# Reading a nanobody interface with YafQ

The target is the mRNA interferase YafQ from an unclassified Candidatus Kentron, possibly just one domain of it. The site spans helices and strands, mixing hydrophobic side chains with charged ones.

Target sequence: MTHLSSRAGNKQIKEHKRFRQDLKRVLSRGYPLGKLKTVVSLLLEAEPLQAAHRDHALKGHYTGARECHIAPDWLLVYRVQDDVLHLLRTGSHADLF

Starting nanobody: DVQLQESGGGLVQAGGSLRLSCAASGSILSFFEVGWWRQAPGKEREFVARIFLYFRTSLADSVKGRFTISIDSAENTLALQMNRLKPEDTAVYYCFASGDRQYWGQGTQVTVSS

Backbone model:
């Protein structure tokens, strides 16, 4: 299911269905949502992520997507395309790979 | 378990305003998405407005420019300011919150008379 969001600044957010499912799971584990909000805010403003986020391109079936660390074992998989920030996956390394 | 309670509904003439509130028993900031849906008699529930990750708002096209959604974190409430109301805005308005699962309020009736 795709949500349309109102435009703010330069980009829209599109949270994919699997991302919403992942998010429910990490929240049930008590992951701090504020850290995700901080990273998503930086990505929406196209601001550089800090080194600790270890932002990098992915390959394989995720070609065109990127991965960063919200926290040491909490990943965000995303793609920026046509001024849209696509939120694809989130969770621990074990959840995603 | 989270409880959501709407208030502020009622009868108003076309062109008028109402402000809906939704109180949460747990922290409203623990949800990745909060918002409002509405259901008119004989129709399916339809999206009205939401806030994603505390800051990204979306409104249905039919209410853009008339409705405003906001969070008051100090009061732990979600608000929907509804201006320039039309008879077609008549519906039961439901607060929702998405976290580990989806939570819904009981609904509050808004009736806009012509």
């Amino acid at each position: 299911m795709t949500h349309l969001s109102s435009r703010a600044g330069n980009k829209q957010i599109k949270e994919h269905k699997r991302f919403r499912q992942d998010l429910k799971r990490v929240l049930s584990r008590g992951y701090p949502l504020g850290k995700l909000k901080t990273v998503v805010s930086l990505l929406l403003e196209a601001e550089p992520l800090q080194a600790a986020h270890r932002d990098h391109a992915l390959k394989g079936h995720y070609t065109g997507a990127r991965e960063c660390h919200i926290a040491p074992d909490w990943l965000l998989v995303y793609r920026v395309q046509d001024d849209v920030l696509h939120l694809l996956r989130t969770g621990s390394h074990a959840d995603l790979f | 378990d989270v409880q959501l309670q709407e208030s502020g509904g009622g009868l108003v003439q076309a062109g008028g305003s109402l402000r809906l509130s939704c109180a949460a028993s747990g922290s409203i900031l623990s949800f990745f998405e909060v918002g409002w849906w509405r259901q008119a008699p004989g129709k399916e529930r339809e999206f009205v407005a939401r806030i994603f990750l505390y800051f990204r708002t979306s409104l249905a096209d039919s209410v853009k420019g008339r409705f405003t959604i906001s969070i008051d974190s100090a009061e732990n409430t979600l608000a929907l300011q509804m201006n320039r109301l039309k008879p077609e805005d008549t519906a039961v308005y439901y607060c929702f919150a998405s976290g580990d699962r989806q939570y819904w309020g009981q609904g509050t009736q808004v009736t806009v008379s012509s």

Numbering runs sequentially along each chain, without an antibody scheme. All structures and outcomes here come from computation, and none has been measured. Each candidate makes substitutions in the baseline, the best nanobody so far, and is compared with it.

## 1. Position 52

Valine in place of Phe52 in CDR2 ranks far lower. The phenylalanine lies against target Ile13, Glu15 and Leu87, while the variant cannot be reliably placed. Valine is also hydrophobic, but probably too short to cover this strand surface.

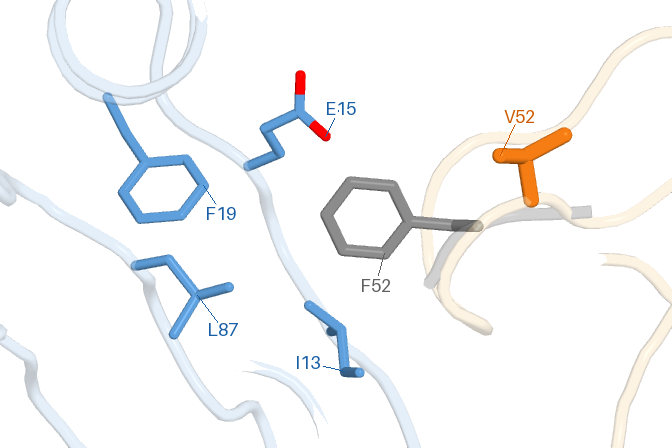
Valine in place of Phe52 near target Ile13, Glu15 and Leu87, with the old side chain gray, the new one orange and target residues blue. In every panel, a dashed line is a polar contact in that particular model; the text follows the consensus of the predictions, so the two can differ.

## 2. Positions 54 and 99

Leucine in place of Tyr54, with glutamate in place of Gly99, is predicted to destabilize the complex greatly. In the baseline, Tyr54 rests on target Leu33 and Lys37, and Gly99 in CDR3 grazes target Lys24 and Leu27. No dependable pose emerges for the variant, and either substitution could be responsible.

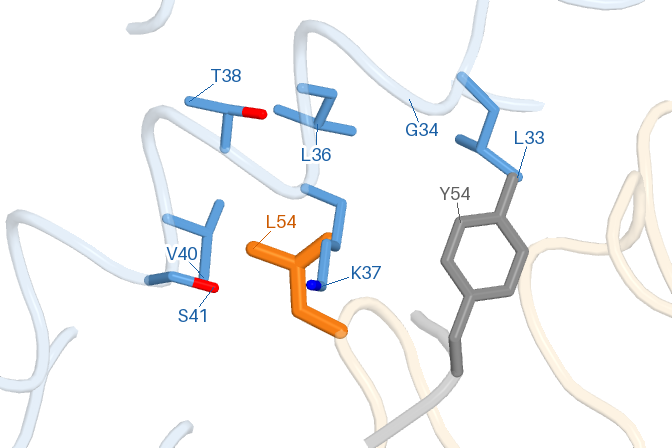
Leucine in place of Tyr54, overlaid on the baseline pose near target Leu33 and Lys37.

## 3. Positions 30 and 56

Aspartate in place of Ser30, with glutamine in place of Arg56, ranks higher. Arg56 hydrogen-bonds to the backbone of target Lys11 and touches Ile13 and Leu44. Gln56 instead bonds to the backbone of Ile13 while still resting against that residue. Position 30 remains peripheral.

The new bond may help, as may a less positive charge facing this basic site, but the substitutions' effects cannot be separated. Both enter the baseline.

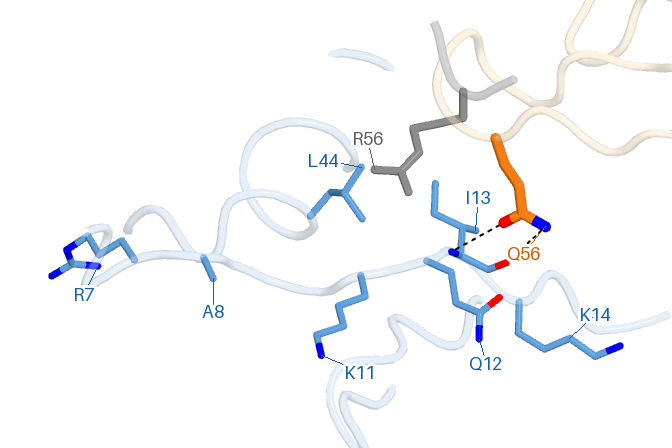
Glutamine in place of Arg56 near target Lys11, Ile13 and Leu44.

## 4. Position 58

Aspartate in place of Ser58 is predicted to be beneficial and joins the baseline. Neither side chain touches the target consistently, so contacts do not explain the gain. Longer-range attraction to basic target residues is one possibility.

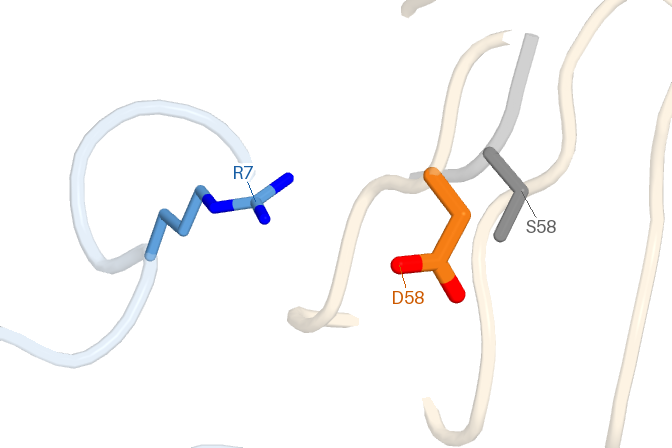
Aspartate in place of Ser58, shown with target Arg7.

## 5. Positions 33 and 54

With serine in place of Glu33 and tryptophan in place of Tyr54, the nanobody is much less likely to bind, by the model. Glu33's salt bridge to target Arg20 disappears, and serine offers no lasting contact. Trp54 reaches target Leu33 as well as Lys37, but the pose shifts and binder Leu53 leaves target Val40. The lost charge pair, the larger ring or both could account for this.

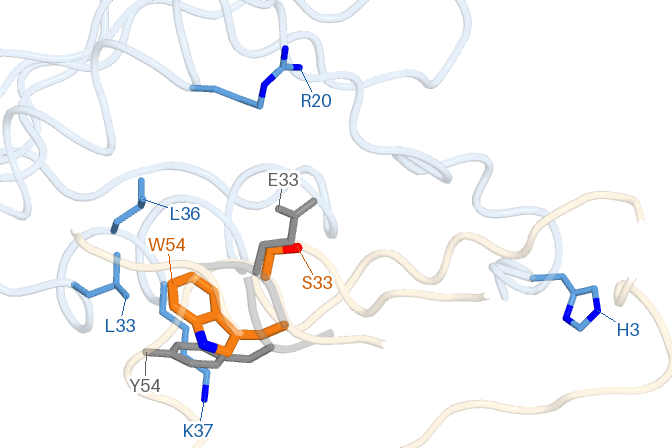
Tryptophan in place of Tyr54 and serine in place of Glu33, with target Arg20, Leu33 and Lys37.

## 6. Positions 54 and 102

Glutamine in place of Tyr54, with aspartate in place of Gln102, is predicted to stabilize the complex. Gln54 keeps tyrosine's contact with target Lys37 and adds a hydrogen bond to it. Gln102 only brushes target Arg20 and Lys24, whereas Asp102 forms a salt bridge with Lys24.

Each lysine gains a polar partner, which plausibly explains the result, though neither substitution is tested alone. Both carry forward.

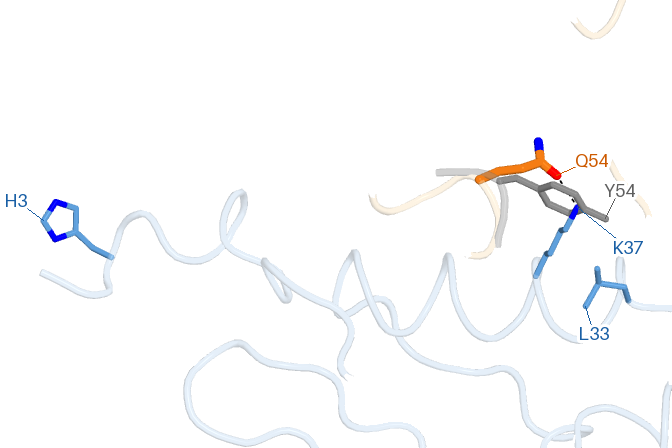
Glutamine in place of Tyr54 near target Leu33 and Lys37.

## 7. Positions 31 and 98

Leucine in place of Phe31 and alanine in place of Ser98 are together predicted to be neutral, so the baseline stays. Position 31 skims target Leu33 either way. Ala98 keeps a faint contact with target Arg20 but loses the one with Lys24. Such marginal contacts probably contribute little.

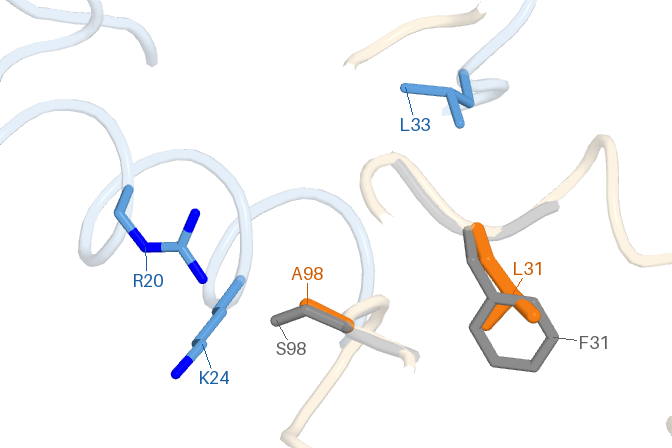
Alanine in place of Ser98 and leucine in place of Phe31, with target Arg20, Lys24 and Leu33.

## 8. Positions 29 and 99

The ranking hardly moves with aspartate in place of Leu29 and serine in place of Gly99. Position 29 in CDR1 hydrogen-bonds to target Lys37 through its backbone, which aspartate does equally well. Ser99, like glycine, only grazes target Lys24 and Leu27.

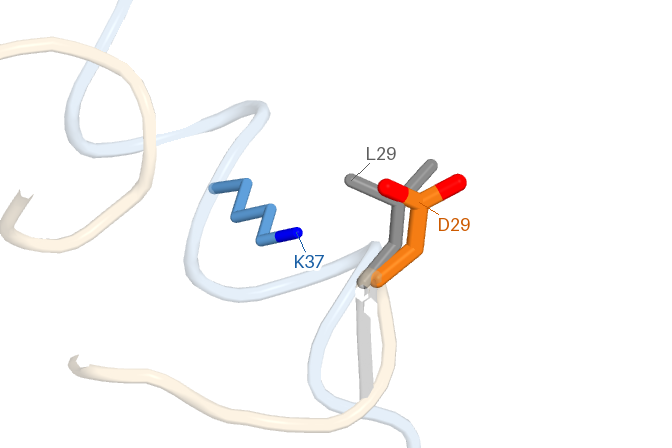
Aspartate in place of Leu29 beside target Lys37.

## 9. Positions 29 and 98

Aspartate in place of Leu29, now with alanine in place of Ser98, ranks about level with the baseline. The backbone bond to target Lys37 persists, and Ala98 stays at the fringe of target Arg20. The serine hydroxyl appears dispensable.

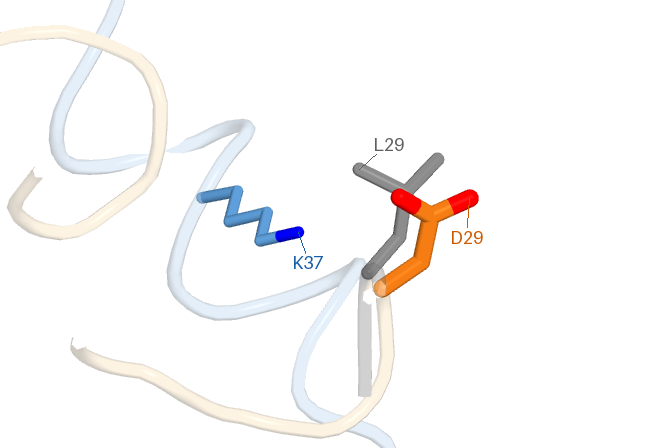
Aspartate in place of Leu29, shown with target Lys37.

## 10. Positions 29 and 31

Combining aspartate in place of Leu29 with leucine in place of Phe31 is expected to make little difference. Both positions keep their contacts, with target Lys37 and Leu33 respectively. Binder Ser98 gains a hydrogen bond to target Arg20 and binder Asp100 reaches target Leu27, but extra contacts need not raise a ranking.

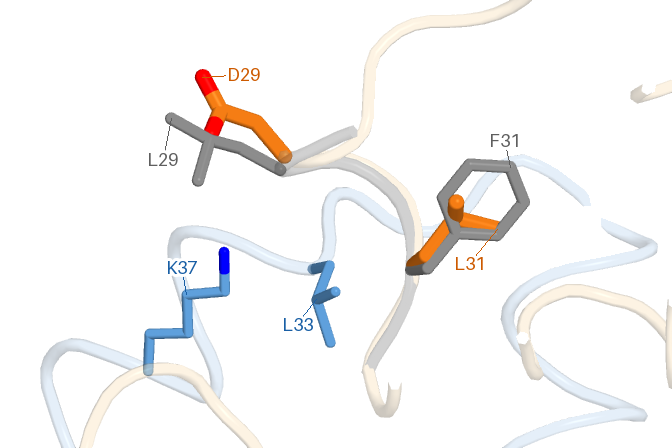
Aspartate in place of Leu29 and leucine in place of Phe31, near target Lys37 and Leu33.

## 11. Positions 98 and 99

Alanine in place of Ser98 plus serine in place of Gly99 is predicted to be neutral. These CDR3 positions lightly touch target Arg20, Lys24 and Leu27 both before and after. Small side chains seem interchangeable here.

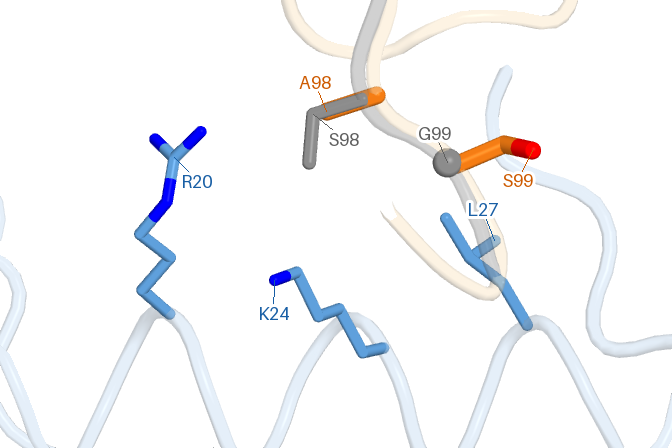
Serine in place of Gly99 and alanine in place of Ser98, near target Arg20, Lys24 and Leu27.

## 12. Positions 30 and 52

Tyrosine in place of Asp30, with histidine in place of Phe52, is predicted to be strongly deleterious. Tyr30 makes only glancing contacts with target Leu27 and Leu33. His52 keeps target Glu15 but loses Ile13 and Leu87, and binder Arg50's salt bridge to Glu15 breaks. As with valine, a poorer hydrophobic fit at 52 is a likely cause, although removing Asp30 may contribute.

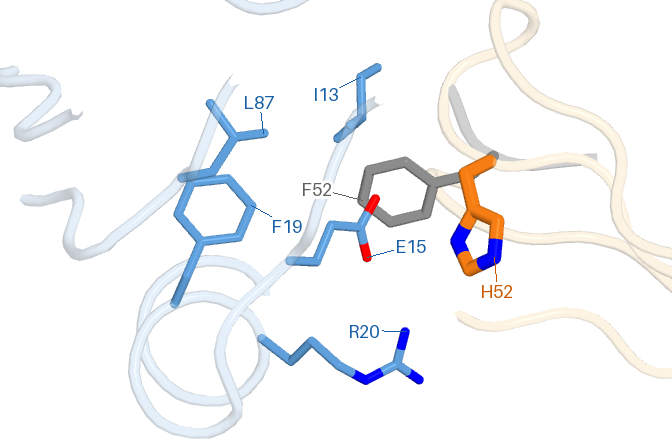
Histidine in place of Phe52 near target Ile13, Glu15 and Leu87.

## 13. Positions 33 and 56

Proline in place of Glu33 and phenylalanine in place of Gln56 rank far lower together. Pro33 touches target Glu15 and Arg20 but cannot form a salt bridge. Phe56 gives up the backbone bond to target Ile13 and spreads onto Lys37, Val40, Ser41 and Leu44. The pose shifts, and binder Phe32 loses target Leu23 and Leu27. The added hydrophobic contact apparently cannot offset these losses.

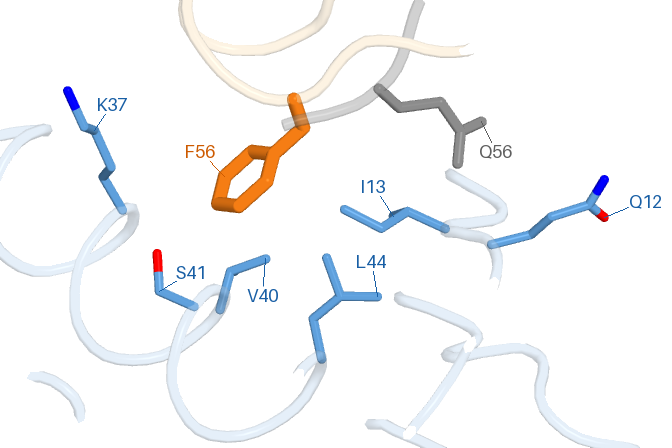
Phenylalanine in place of Gln56 near target Ile13, Val40 and Leu44.

## 14. Positions 52 and 55

Histidine in place of Phe52, with leucine in place of Phe55, is expected to hurt. His52 retains only a faint contact with target Glu15, and binder Arg50 again loses its salt bridge. Leu55 keeps target Lys37, Val40 and Ser41 but trades Leu44 for Ile13. The recurring pattern points toward position 52, without isolating it.

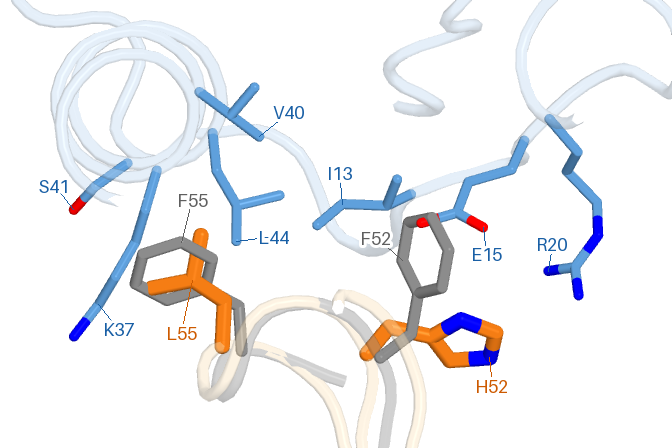
Leucine in place of Phe55 and histidine in place of Phe52, with target Ile13, Glu15, Val40 and Leu44.

## 15. Positions 55 and 56

Leucine in place of Phe55, with serine in place of Gln56, leaves the ranking essentially unchanged. Leu55 covers the same target residues as phenylalanine: Lys37, Val40, Ser41 and Leu44. Ser56 loses the bond to target Ile13, and binder Gln54 loses its bond to target Lys37, so neither looks essential. Leucine's adequacy here strengthens the case against His52 in candidate 14.

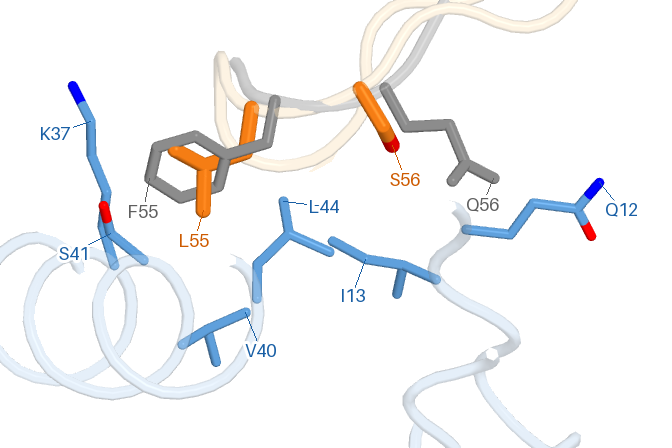
Leucine in place of Phe55 and serine in place of Gln56, near target Ile13, Val40 and Leu44.

## 16. Position 29

On its own, aspartate in place of Leu29 is predicted to be neutral. The backbone bond to target Lys37 remains, and no salt bridge appears. Adding negative charge near a lysine is evidently not enough.

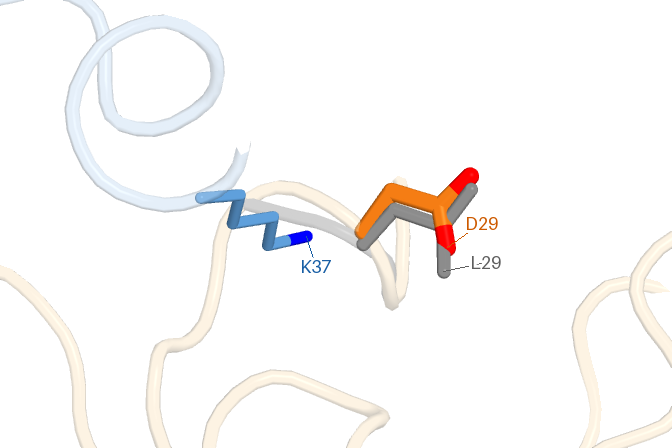
Aspartate in place of Leu29 next to target Lys37.

## 17. Positions 32 and 101

Glutamate in place of Phe32, with tryptophan in place of Arg101, is expected to hurt severely. Phe32 nestles among target Arg20, Leu23, Lys24, Leu27 and Leu33, while Arg101 just brushes Lys24. The variant's pose is too uncertain to read. Putting a charge among those leucines is the likelier problem, though the bulky tryptophan may share the blame.

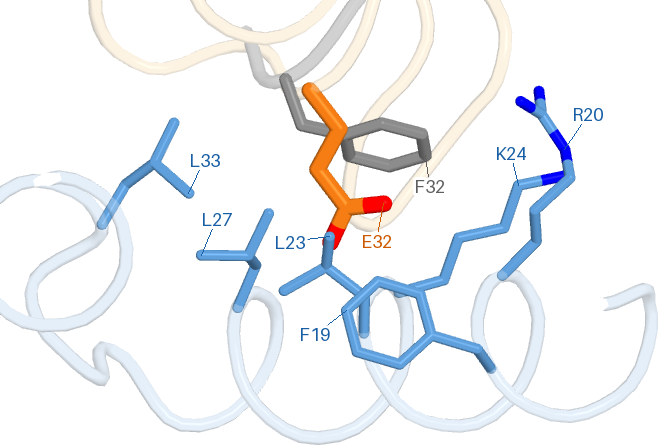
Glutamate in place of Phe32, overlaid on the baseline pose near target Leu23, Leu27 and Leu33.

## 18. Positions 33 and 101

Tyrosine in place of Glu33, with leucine in place of Arg101, ranks lower. Tyr33 reduces the salt bridge with target Arg20 to a glancing touch, and Leu101 loses the slight contact with target Lys24. Every Glu33 replacement ranks lower, suggesting the bridge matters, but each comes with a second substitution.

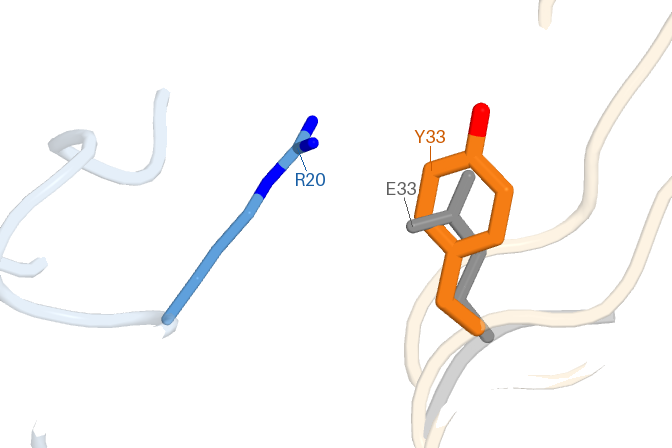
Tyrosine in place of Glu33 beside target Arg20.

## What this target wants

The best design is candidate 6, carrying Asp30, Gln54, Gln56, Asp58 and Asp102. It ranks far higher than the start, with a confidently predicted interface.

Final nanobody: DVQLQESGGGLVQAGGSLRLSCAASGSILDFFEVGWWRQAPGKEREFVARIFLQFQTDLADSVKGRFTISIDSAENTLALQMNRLKPEDTAVYYCFASGDRDYWGQGTQVTVSS

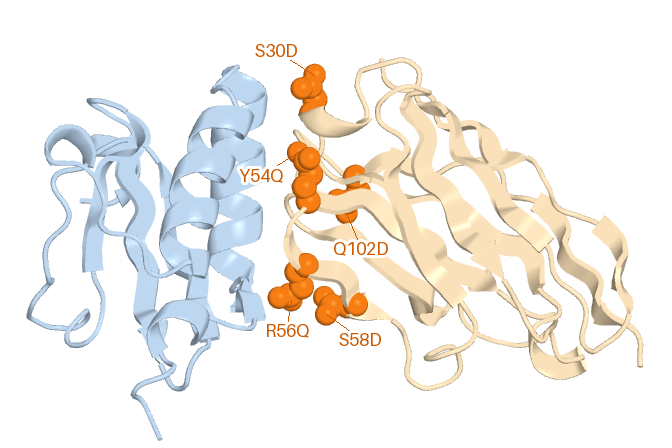
The final complex, with the target pale blue, the nanobody pale orange and side chains that differ from the start as orange spheres.

The predictions favor hydrophobic anchors. Binder Phe32 sits among the target's helical leucines, and binder Phe52 covers target Ile13 and Leu87. Binder Leu53 meets target Leu36 and Val40, while position 55, beside target Val40 and Leu44, can take phenylalanine or leucine.

Around these, the predictions favor complementary polar groups: binder Glu33 with target Arg20, binder Arg50 with target Glu15, and binder Asp102 with target Lys24. Glutamines suit binder positions 54 and 56, though their hydrogen bonds appear optional, and aspartate helps at 58 without direct contact. Binder positions 29, 31, 98 and 99 tolerate some changes without gaining from them.

Avoid a smaller or more polar residue at binder position 52. On the less certain evidence of paired substitutions, also avoid a charge at 32, losing the acid at 33, and bulky rings at 54 or 56 that come with a shifted pose.